# Fitting an antibody to the 24 kDa subunit of NADH dehydrogenase

The surface covered by the binder consisted of two helices, a loop rich in charged residues and the edge of an adjoining strand. It belonged to a bacterial NADH dehydrogenase (ubiquinone) 24 kDa subunit, of which this sequence may be a single domain. The binder was an antibody Fv, numbered here sequentially along each chain. Its residues are marked heavy or light, and all others are the target's.

Target: MVLKVCVGSACHIKGSEQVIQILQKCIKESDMEDRITLKASFCLGNCTEAVSVTVDDGEEVFSLSPQNTAEFFKNIMKKVI

Starting design: VH: QVQLVQSGAEVKKPGSSVKVSCKASGGTSTSNNFSWVRQAPGQGLEWMGWIVSIIDDTNYAQKFQGRVIITADESSNTAYMELNSLKSEDTAVYYCAKPGYEEIGGKEISLGLAFGIWGQGTMVTVSS VL: DIVLTQTPLSLPVSLGDQASISCRSSQSLLDSKGNTFLHWYLQKPGQSPKLLIYKASNRASGVPDRFSGSGSGTDFTLKISRVEAEDLGVYFCSQTYDISSYTFGAGTKLELK

This is the structural model for those sequences.
């Protein structure tokens, strides 16, 4: 599974850094380093205060903040193949 | 190296509950992923469930769903397993276990969730 | 649940013999990244299980090189090139491919003839 996190200048860089740090901690503390890869990506459109994240280059774009990132991870962790 | 120390042996009556503790100490790993595995006398290993504290999530083997409750206290690095409605068939050694890691070239390498770290086991005897 | 079938269930040996233990999975344990989530443990009498081999073929720290694991997908083998007294006990294979339901094989007892 590959998580791509928007780090483009049009996104709130401070927000994307916090989301990345939370995702890195989730991957490490759940011992999912062999199953889940975290990568940076550049946004192509208008970004808001939320951080855009895609899973396995899927069409669905998830809108993450520091407050909802752990819940997002809980849901996607159960979909690992 | 992380060590897992479990609470002492218990003798219980059918229909009661047991709560076993498992404290993690030492090492450099910050893993908060605990699993519970039991072994009836002379029998094989049986995974009961895991807890991952950072995402506040638990997952239970279907056989134990509804009877087992796994919790953790992150501040004390302690996991707990409670098994309710005990039967004589629940007589077993109960292990806590954690995913291990290897250090290669100064980097930690994940072991694919393999249990690299085991507690000493807690004997629970259920008899009338 | 993923079923792991170990053969044999009992393996009588003399010290110095080569030993081979099979583990077969009801489904593939290989993920899309090329990792295989099959592991081997040794449990000596009165002790907790100890990890020997992780991800099919990697020896855990402190495990002698007389132990080797092989296989991919559904068919796996643990080999001991020269059995020593400290190797006696029960060997379990285990899978973590399905994170919703970890499972173990029934065990193979390595014992003296």

All structures were computed rather than measured, so every effect on binding drawn from them is a prediction. Each step mutated the running best, which at first was the starting design.

## 1. Heavy V52I

Heavy V52, in CDR-H2, rested against target S30. Heavy V52I was a probable improvement in binding and was carried forward. The isoleucine kept S30 and also reached M77, as heavy I55 now did, although light D31 lost its salt bridge to target R35. The extra carbon likely filled space between the two helices.

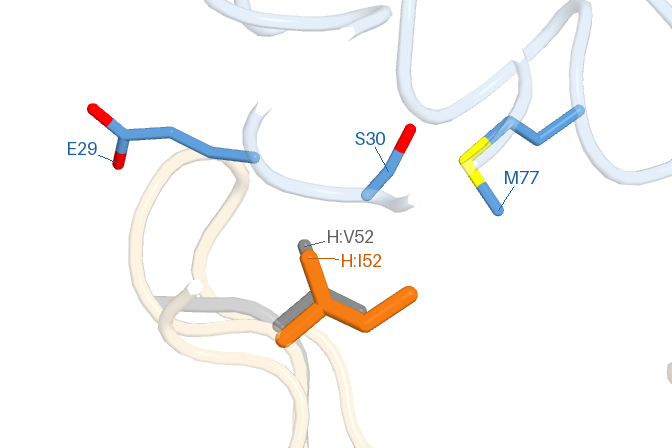
Heavy V52I beside target E29, S30 and M77, with the old side chain gray, the new one orange and target residues blue. Dashes in these pictures mark polar contacts in a single prediction; the text counts only contacts that most of the models share.

## 2. Heavy I55V, heavy L113G and light I99A

Three side chains were shortened. Heavy I55 (CDR-H2) had touched target F73, K74 and M77, heavy L113 (CDR-H3) target D31, and light I99 (CDR-L3) M77. Together the mutations probably impaired binding, and they were dropped.

The valine kept the same partners, the glycine backbone hydrogen-bonded to target D31, and the alanine touched I81 instead of M77. Lost hydrophobic bulk may have outweighed the new contacts, but no single mutation could be blamed.

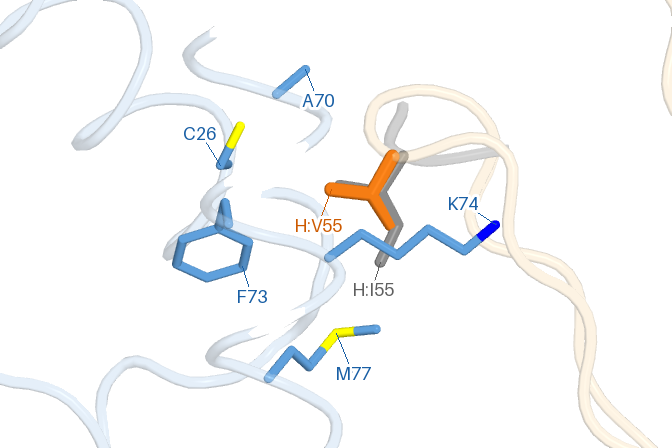
Heavy I55V with target C26, F73, K74 and M77.

## 3. Heavy L113I and light N35G

Heavy L113 lay against target D31, and light N35 (CDR-L1) hydrogen-bonded to the backbone of D34. With both mutations, the binder ended up binding worse in the prediction, and neither was kept. The isoleucine still met target D31, but the glycine made no lasting contact. Losing the asparagine's hydrogen bond was a plausible cause, though it was not tested alone.

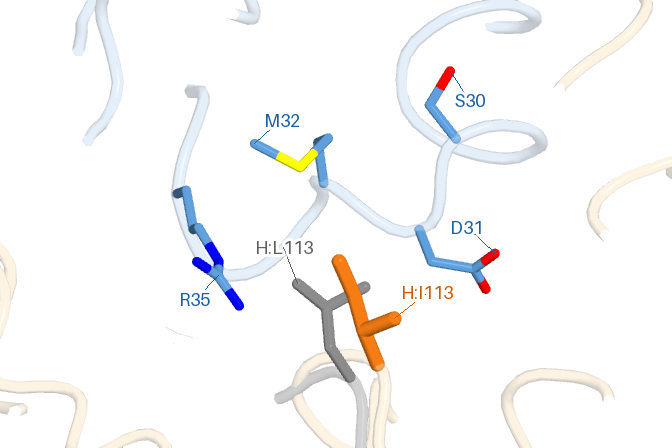
Heavy L113I with target S30, D31, M32 and R35.

## 4. Heavy I55L and light F37Y

Heavy I55 touched F73, K74 and M77, while light F37 (CDR-L1) lay over D34 and R35. Against the running best, this pair was predicted to leave binding about unchanged, and it was not adopted. The leucine traded K74 for C26, and the tyrosine kept the phenylalanine's partners. Both sites seemed to tolerate a close chemical relative.

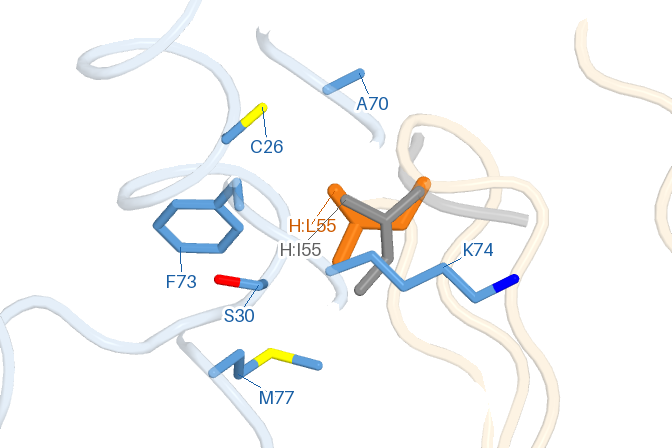
Heavy I55L with target C26, F73, K74 and M77.

## 5. Heavy N32S, Y101R and L111Q

Heavy N32 (CDR-H1) hydrogen-bonded to E29. In CDR-H3, heavy Y101 had no consistent partner and heavy L111 only grazed D34. The predicted affinity with these mutations exceeded that of the running best, so all three were carried forward.

The arginine formed salt bridges with target D31 and E33 and a hydrogen bond to the backbone of K28. The serine bonded to the backbone of E29, while the glutamine stayed peripheral. Light D31 also regained its salt bridge to R35. A positive charge likely suited the acidic loop, although the serine or glutamine may have contributed too.

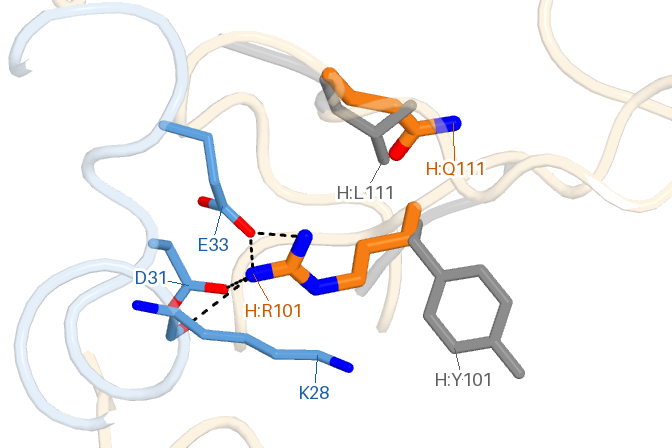
Heavy Y101R and L111Q with target K28, D31 and E33.

## 6. Heavy I54F and E108L

Heavy I54 (CDR-H2) sat on K25, C26 and E29, and heavy E108 (CDR-H3) formed a salt bridge with K28. This variant's computed binding was stronger than that of the running best, and both mutations were kept.

The phenylalanine covered the same residues, while the leucine had no stable contact. Heavy S31 and S32 engaged E29 more fully, and heavy I55 left K74. The broad ring may have seated the binder better on the helix, but the two mutations were not separated.

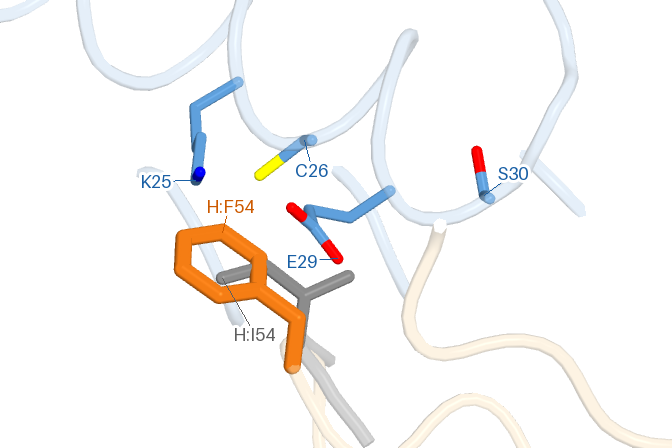
Heavy I54F with target K25, C26, E29 and S30.

## 7. Light I99G

Light I99 now nestled against target M32 and M77. Light I99G was a probable impairment to binding and was discarded. The glycine merely brushed R35 and I81. Heavy W50 also lost M77, heavy L113 lost M32, and heavy N33 lost its bond to the S30 backbone. This lone mutation suggested that the isoleucine supported a hydrophobic cluster spanning both antibody chains.

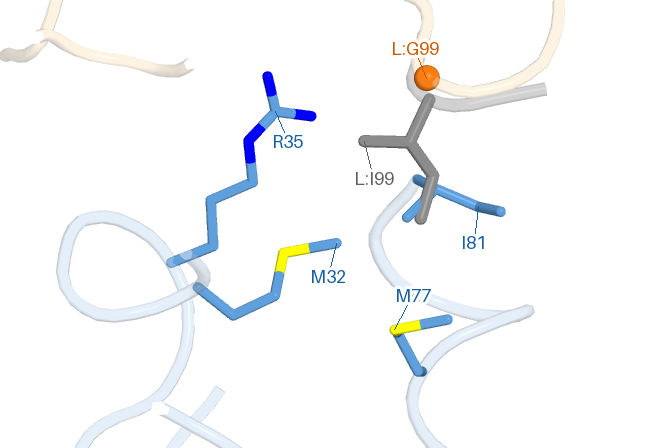
Light I99G with target M32, R35, M77 and I81.

## 8. Heavy R101N, light N35R and light T96N

Heavy R101 engaged target K28, D31 and E33. Light N35 bonded to the backbone of D34, and the backbone of light T96 (CDR-L3) to target R35. These mutations probably weakened binding and were set aside.

Heavy N101 scarcely reached target D31, and light D31 lost its salt bridge. Light R35 preserved the bond to D34, and light N96 added one to target R35. That addition apparently could not make up for the missing charge pairs.

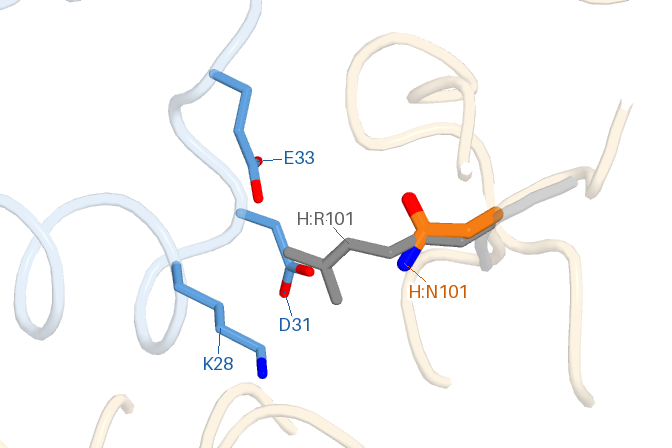
Heavy R101N with target K28, D31 and E33.

## 9. Light Y97F

Light Y97 (CDR-L3) leaned on I81 and hydrogen-bonded through its backbone to target R35. With light Y97F, the modelled binder ended up binding about as well as before, so the tyrosine stayed. Phenylalanine made the same contacts, implying that the hydroxyl contributed little.

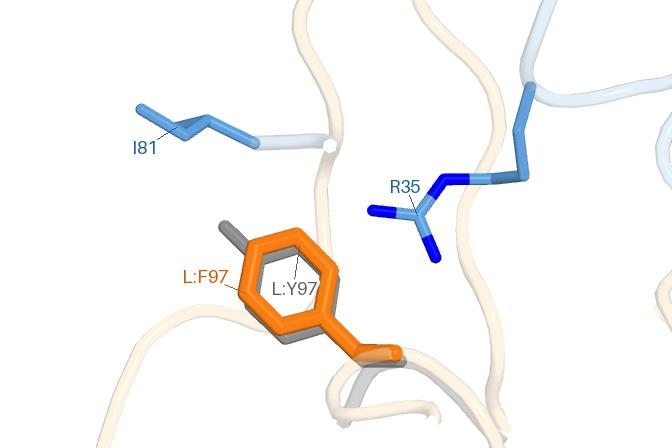
Light Y97F with target R35 and I81.

## 10. Heavy G112P

The backbone of heavy G112 (CDR-H3) hydrogen-bonded to D34. Heavy G112P was predicted to leave the binder about level with the running best and was not retained. Proline, which has no backbone NH to donate, pressed against D34 instead, and heavy N33 lost its bond to the S30 backbone. The new packing may have offset those losses.

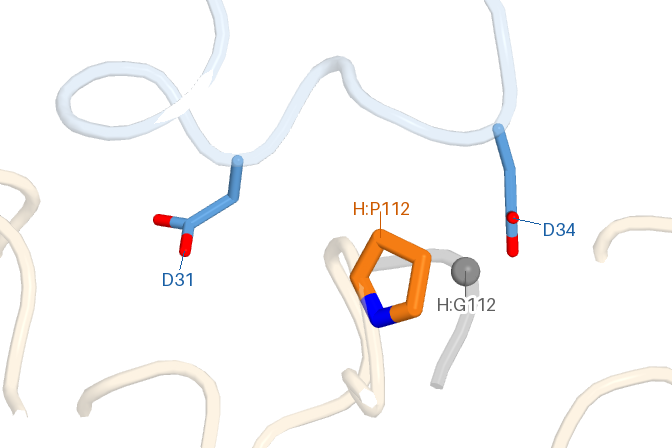
Heavy G112P with target D31 and D34.

## 11. Heavy F54I and L113G

Heavy F54 covered K25, C26 and E29, and heavy L113 touched target D31 and M32. The expected affinity of the double mutant trailed that of the running best, which stood.

The isoleucine kept the ring's partners, but the E29 contacts that heavy S31 and S32 had gained in step 6 disappeared. The glycine had no steady hold on the target. This fitted the idea that the ring helped position CDR-H1, though removing the leucine could also explain the decline.

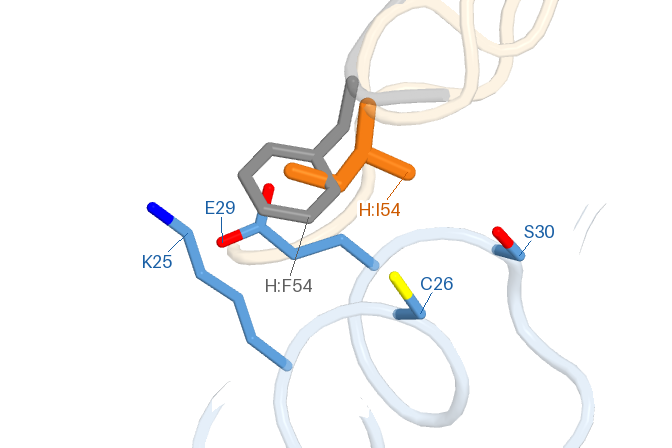
Heavy F54I with target K25, C26, E29 and S30.

## 12. Heavy D57W and Q111R

Heavy D57 (CDR-H2) lay against K74, and heavy Q111 skimmed D34. Binding of this variant was computed to be weaker than that of the running best, and it was rejected.

The tryptophan spread over K74, M77 and K78, while the arginine remained marginal. Heavy W50 and I52 lost M77, and heavy I55 lost C26. The bulky ring may have made its contacts by displacing its neighbours.

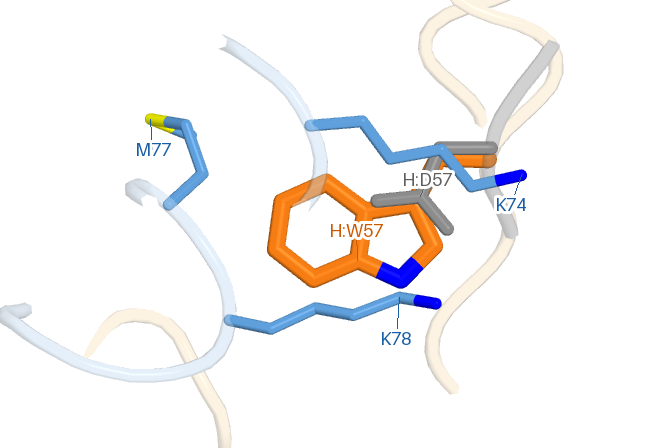
Heavy D57W with target K74, M77 and K78.

## 13. Heavy S32N, I55F and S110Y

Heavy S32 hydrogen-bonded to E29, heavy I55 fitted against C26, F73 and M77, and heavy S110 (CDR-H3) bonded to D34. The predicted result was a large impairment in binding, and nothing was kept.

The asparagine hardly met E29, the phenylalanine added K74, and the tyrosine engaged E33 in place of D34. Heavy W50 lost M77. Disrupted hydrogen bonding and crowding at the helices may both have mattered. Since asparagine had bonded to E29 in earlier designs, its detachment here probably depended on its surroundings.

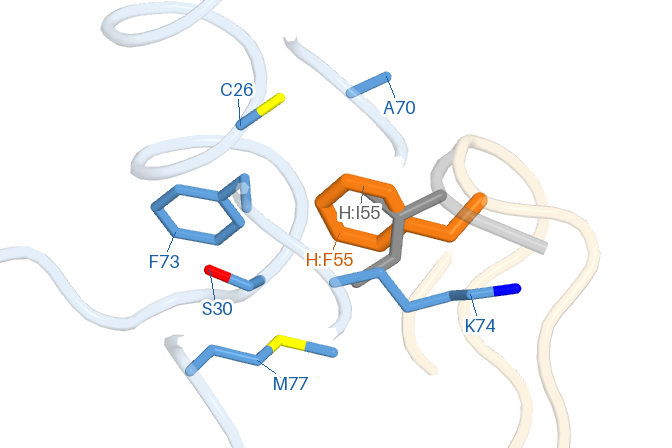
Heavy I55F with target C26, F73, K74 and M77.

## 14. Heavy I55E, heavy R101W and light I99N

Heavy I55 touched C26, F73 and M77, heavy R101 held target K28, D31 and E33, and light I99 met M32 and M77. The mutations probably impaired binding severely and were abandoned.

The variant could not be placed reliably on the target, so its contacts were unknown. Chemically, it put polar groups at hydrophobic positions and removed a charge complementary to the loop, either of which could have been costly.

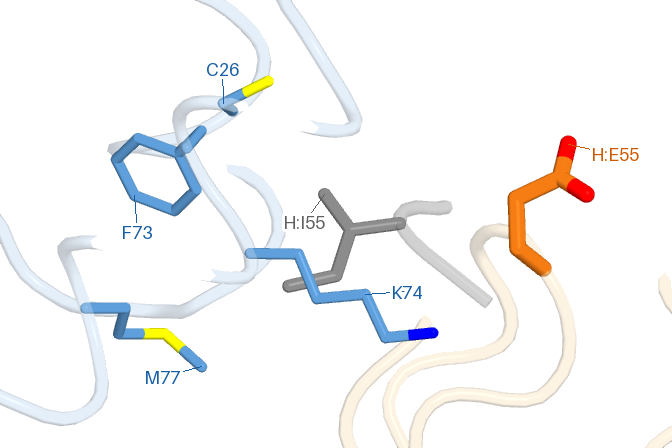
Heavy I55E, with the variant laid onto the earlier design's pose, near target C26, F73, K74 and M77.

## 15. Heavy S31A, S32I and P99L

Heavy S31 touched E29 and hydrogen-bonded to target D31, heavy S32 bonded to E29, and heavy P99 (CDR-H3) rested on target D31. With these mutations, the binder ended up with far worse predicted binding, and the running best stood.

The alanine kept only the packing on E29, the isoleucine lost steady contact, and the leucine still touched target D31. Nearby hydrogen bonds rearranged, with heavy N33 shifting from target S30 and D31 to E29. Losing the serines' polar network was a likely cause, though replacing the proline may also have reshaped CDR-H3.

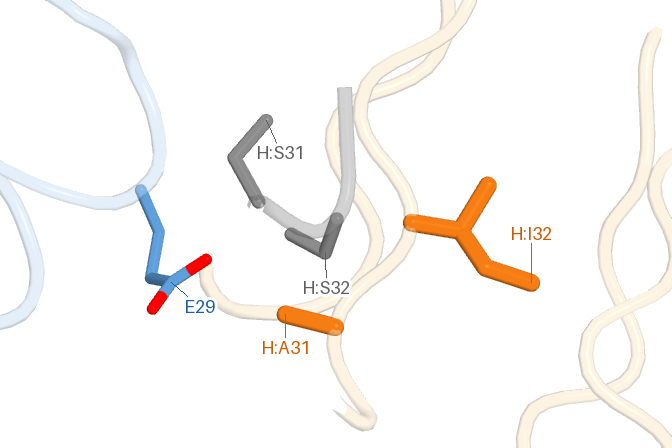
Heavy S31A and S32I near target E29, with the old binder laid onto the new pose.

## The resulting design

The overall best was the design from step 6, carrying heavy N32S, V52I, I54F, Y101R, E108L and L111Q. It was predicted to bind far better than the start, and its interface was modelled with confidence.

Final design: VH: QVQLVQSGAEVKKPGSSVKVSCKASGGTSTSSNFSWVRQAPGQGLEWMGWIISFIDDTNYAQKFQGRVIITADESSNTAYMELNSLKSEDTAVYYCAKPGREEIGGKLISQGLAFGIWGQGTMVTVSS VL: DIVLTQTPLSLPVSLGDQASISCRSSQSLLDSKGNTFLHWYLQKPGQSPKLLIYKASNRASGVPDRFSGSGSGTDFTLKISRVEAEDLGVYFCSQTYDISSYTFGAGTKLELK

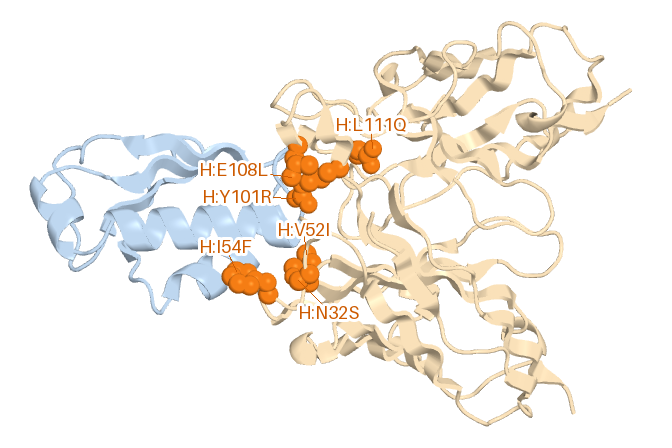
The whole final complex, with the target pale blue, the binder pale orange and side chains that differ from the start as orange spheres.

## What this target wants from a binder

Over the helices and nearby M32, the predictions favored fitted hydrophobic side chains: isoleucine at heavy 52 and light 99, and isoleucine or leucine at heavy 55, gathered with heavy W50 around target M77. Phenylalanine at heavy 54 and leucine at heavy 113 were also favored, though only on the evidence of combined mutations.

Along target E29 to R35, they favored polar partners: small serines at heavy 31 and 32, arginine at heavy 101 facing target D31 and E33, and hydrogen bonds to D34 from heavy S110 and light N35. These preferences also came from grouped changes. Light Y97F and heavy G112P were tolerated without benefit.

The predictions argued against trimming light 99 or heavy 113 to glycine, putting polar residues in the hydrophobic cluster, removing the charge at heavy 101, and adding bulk at heavy 32 or 57.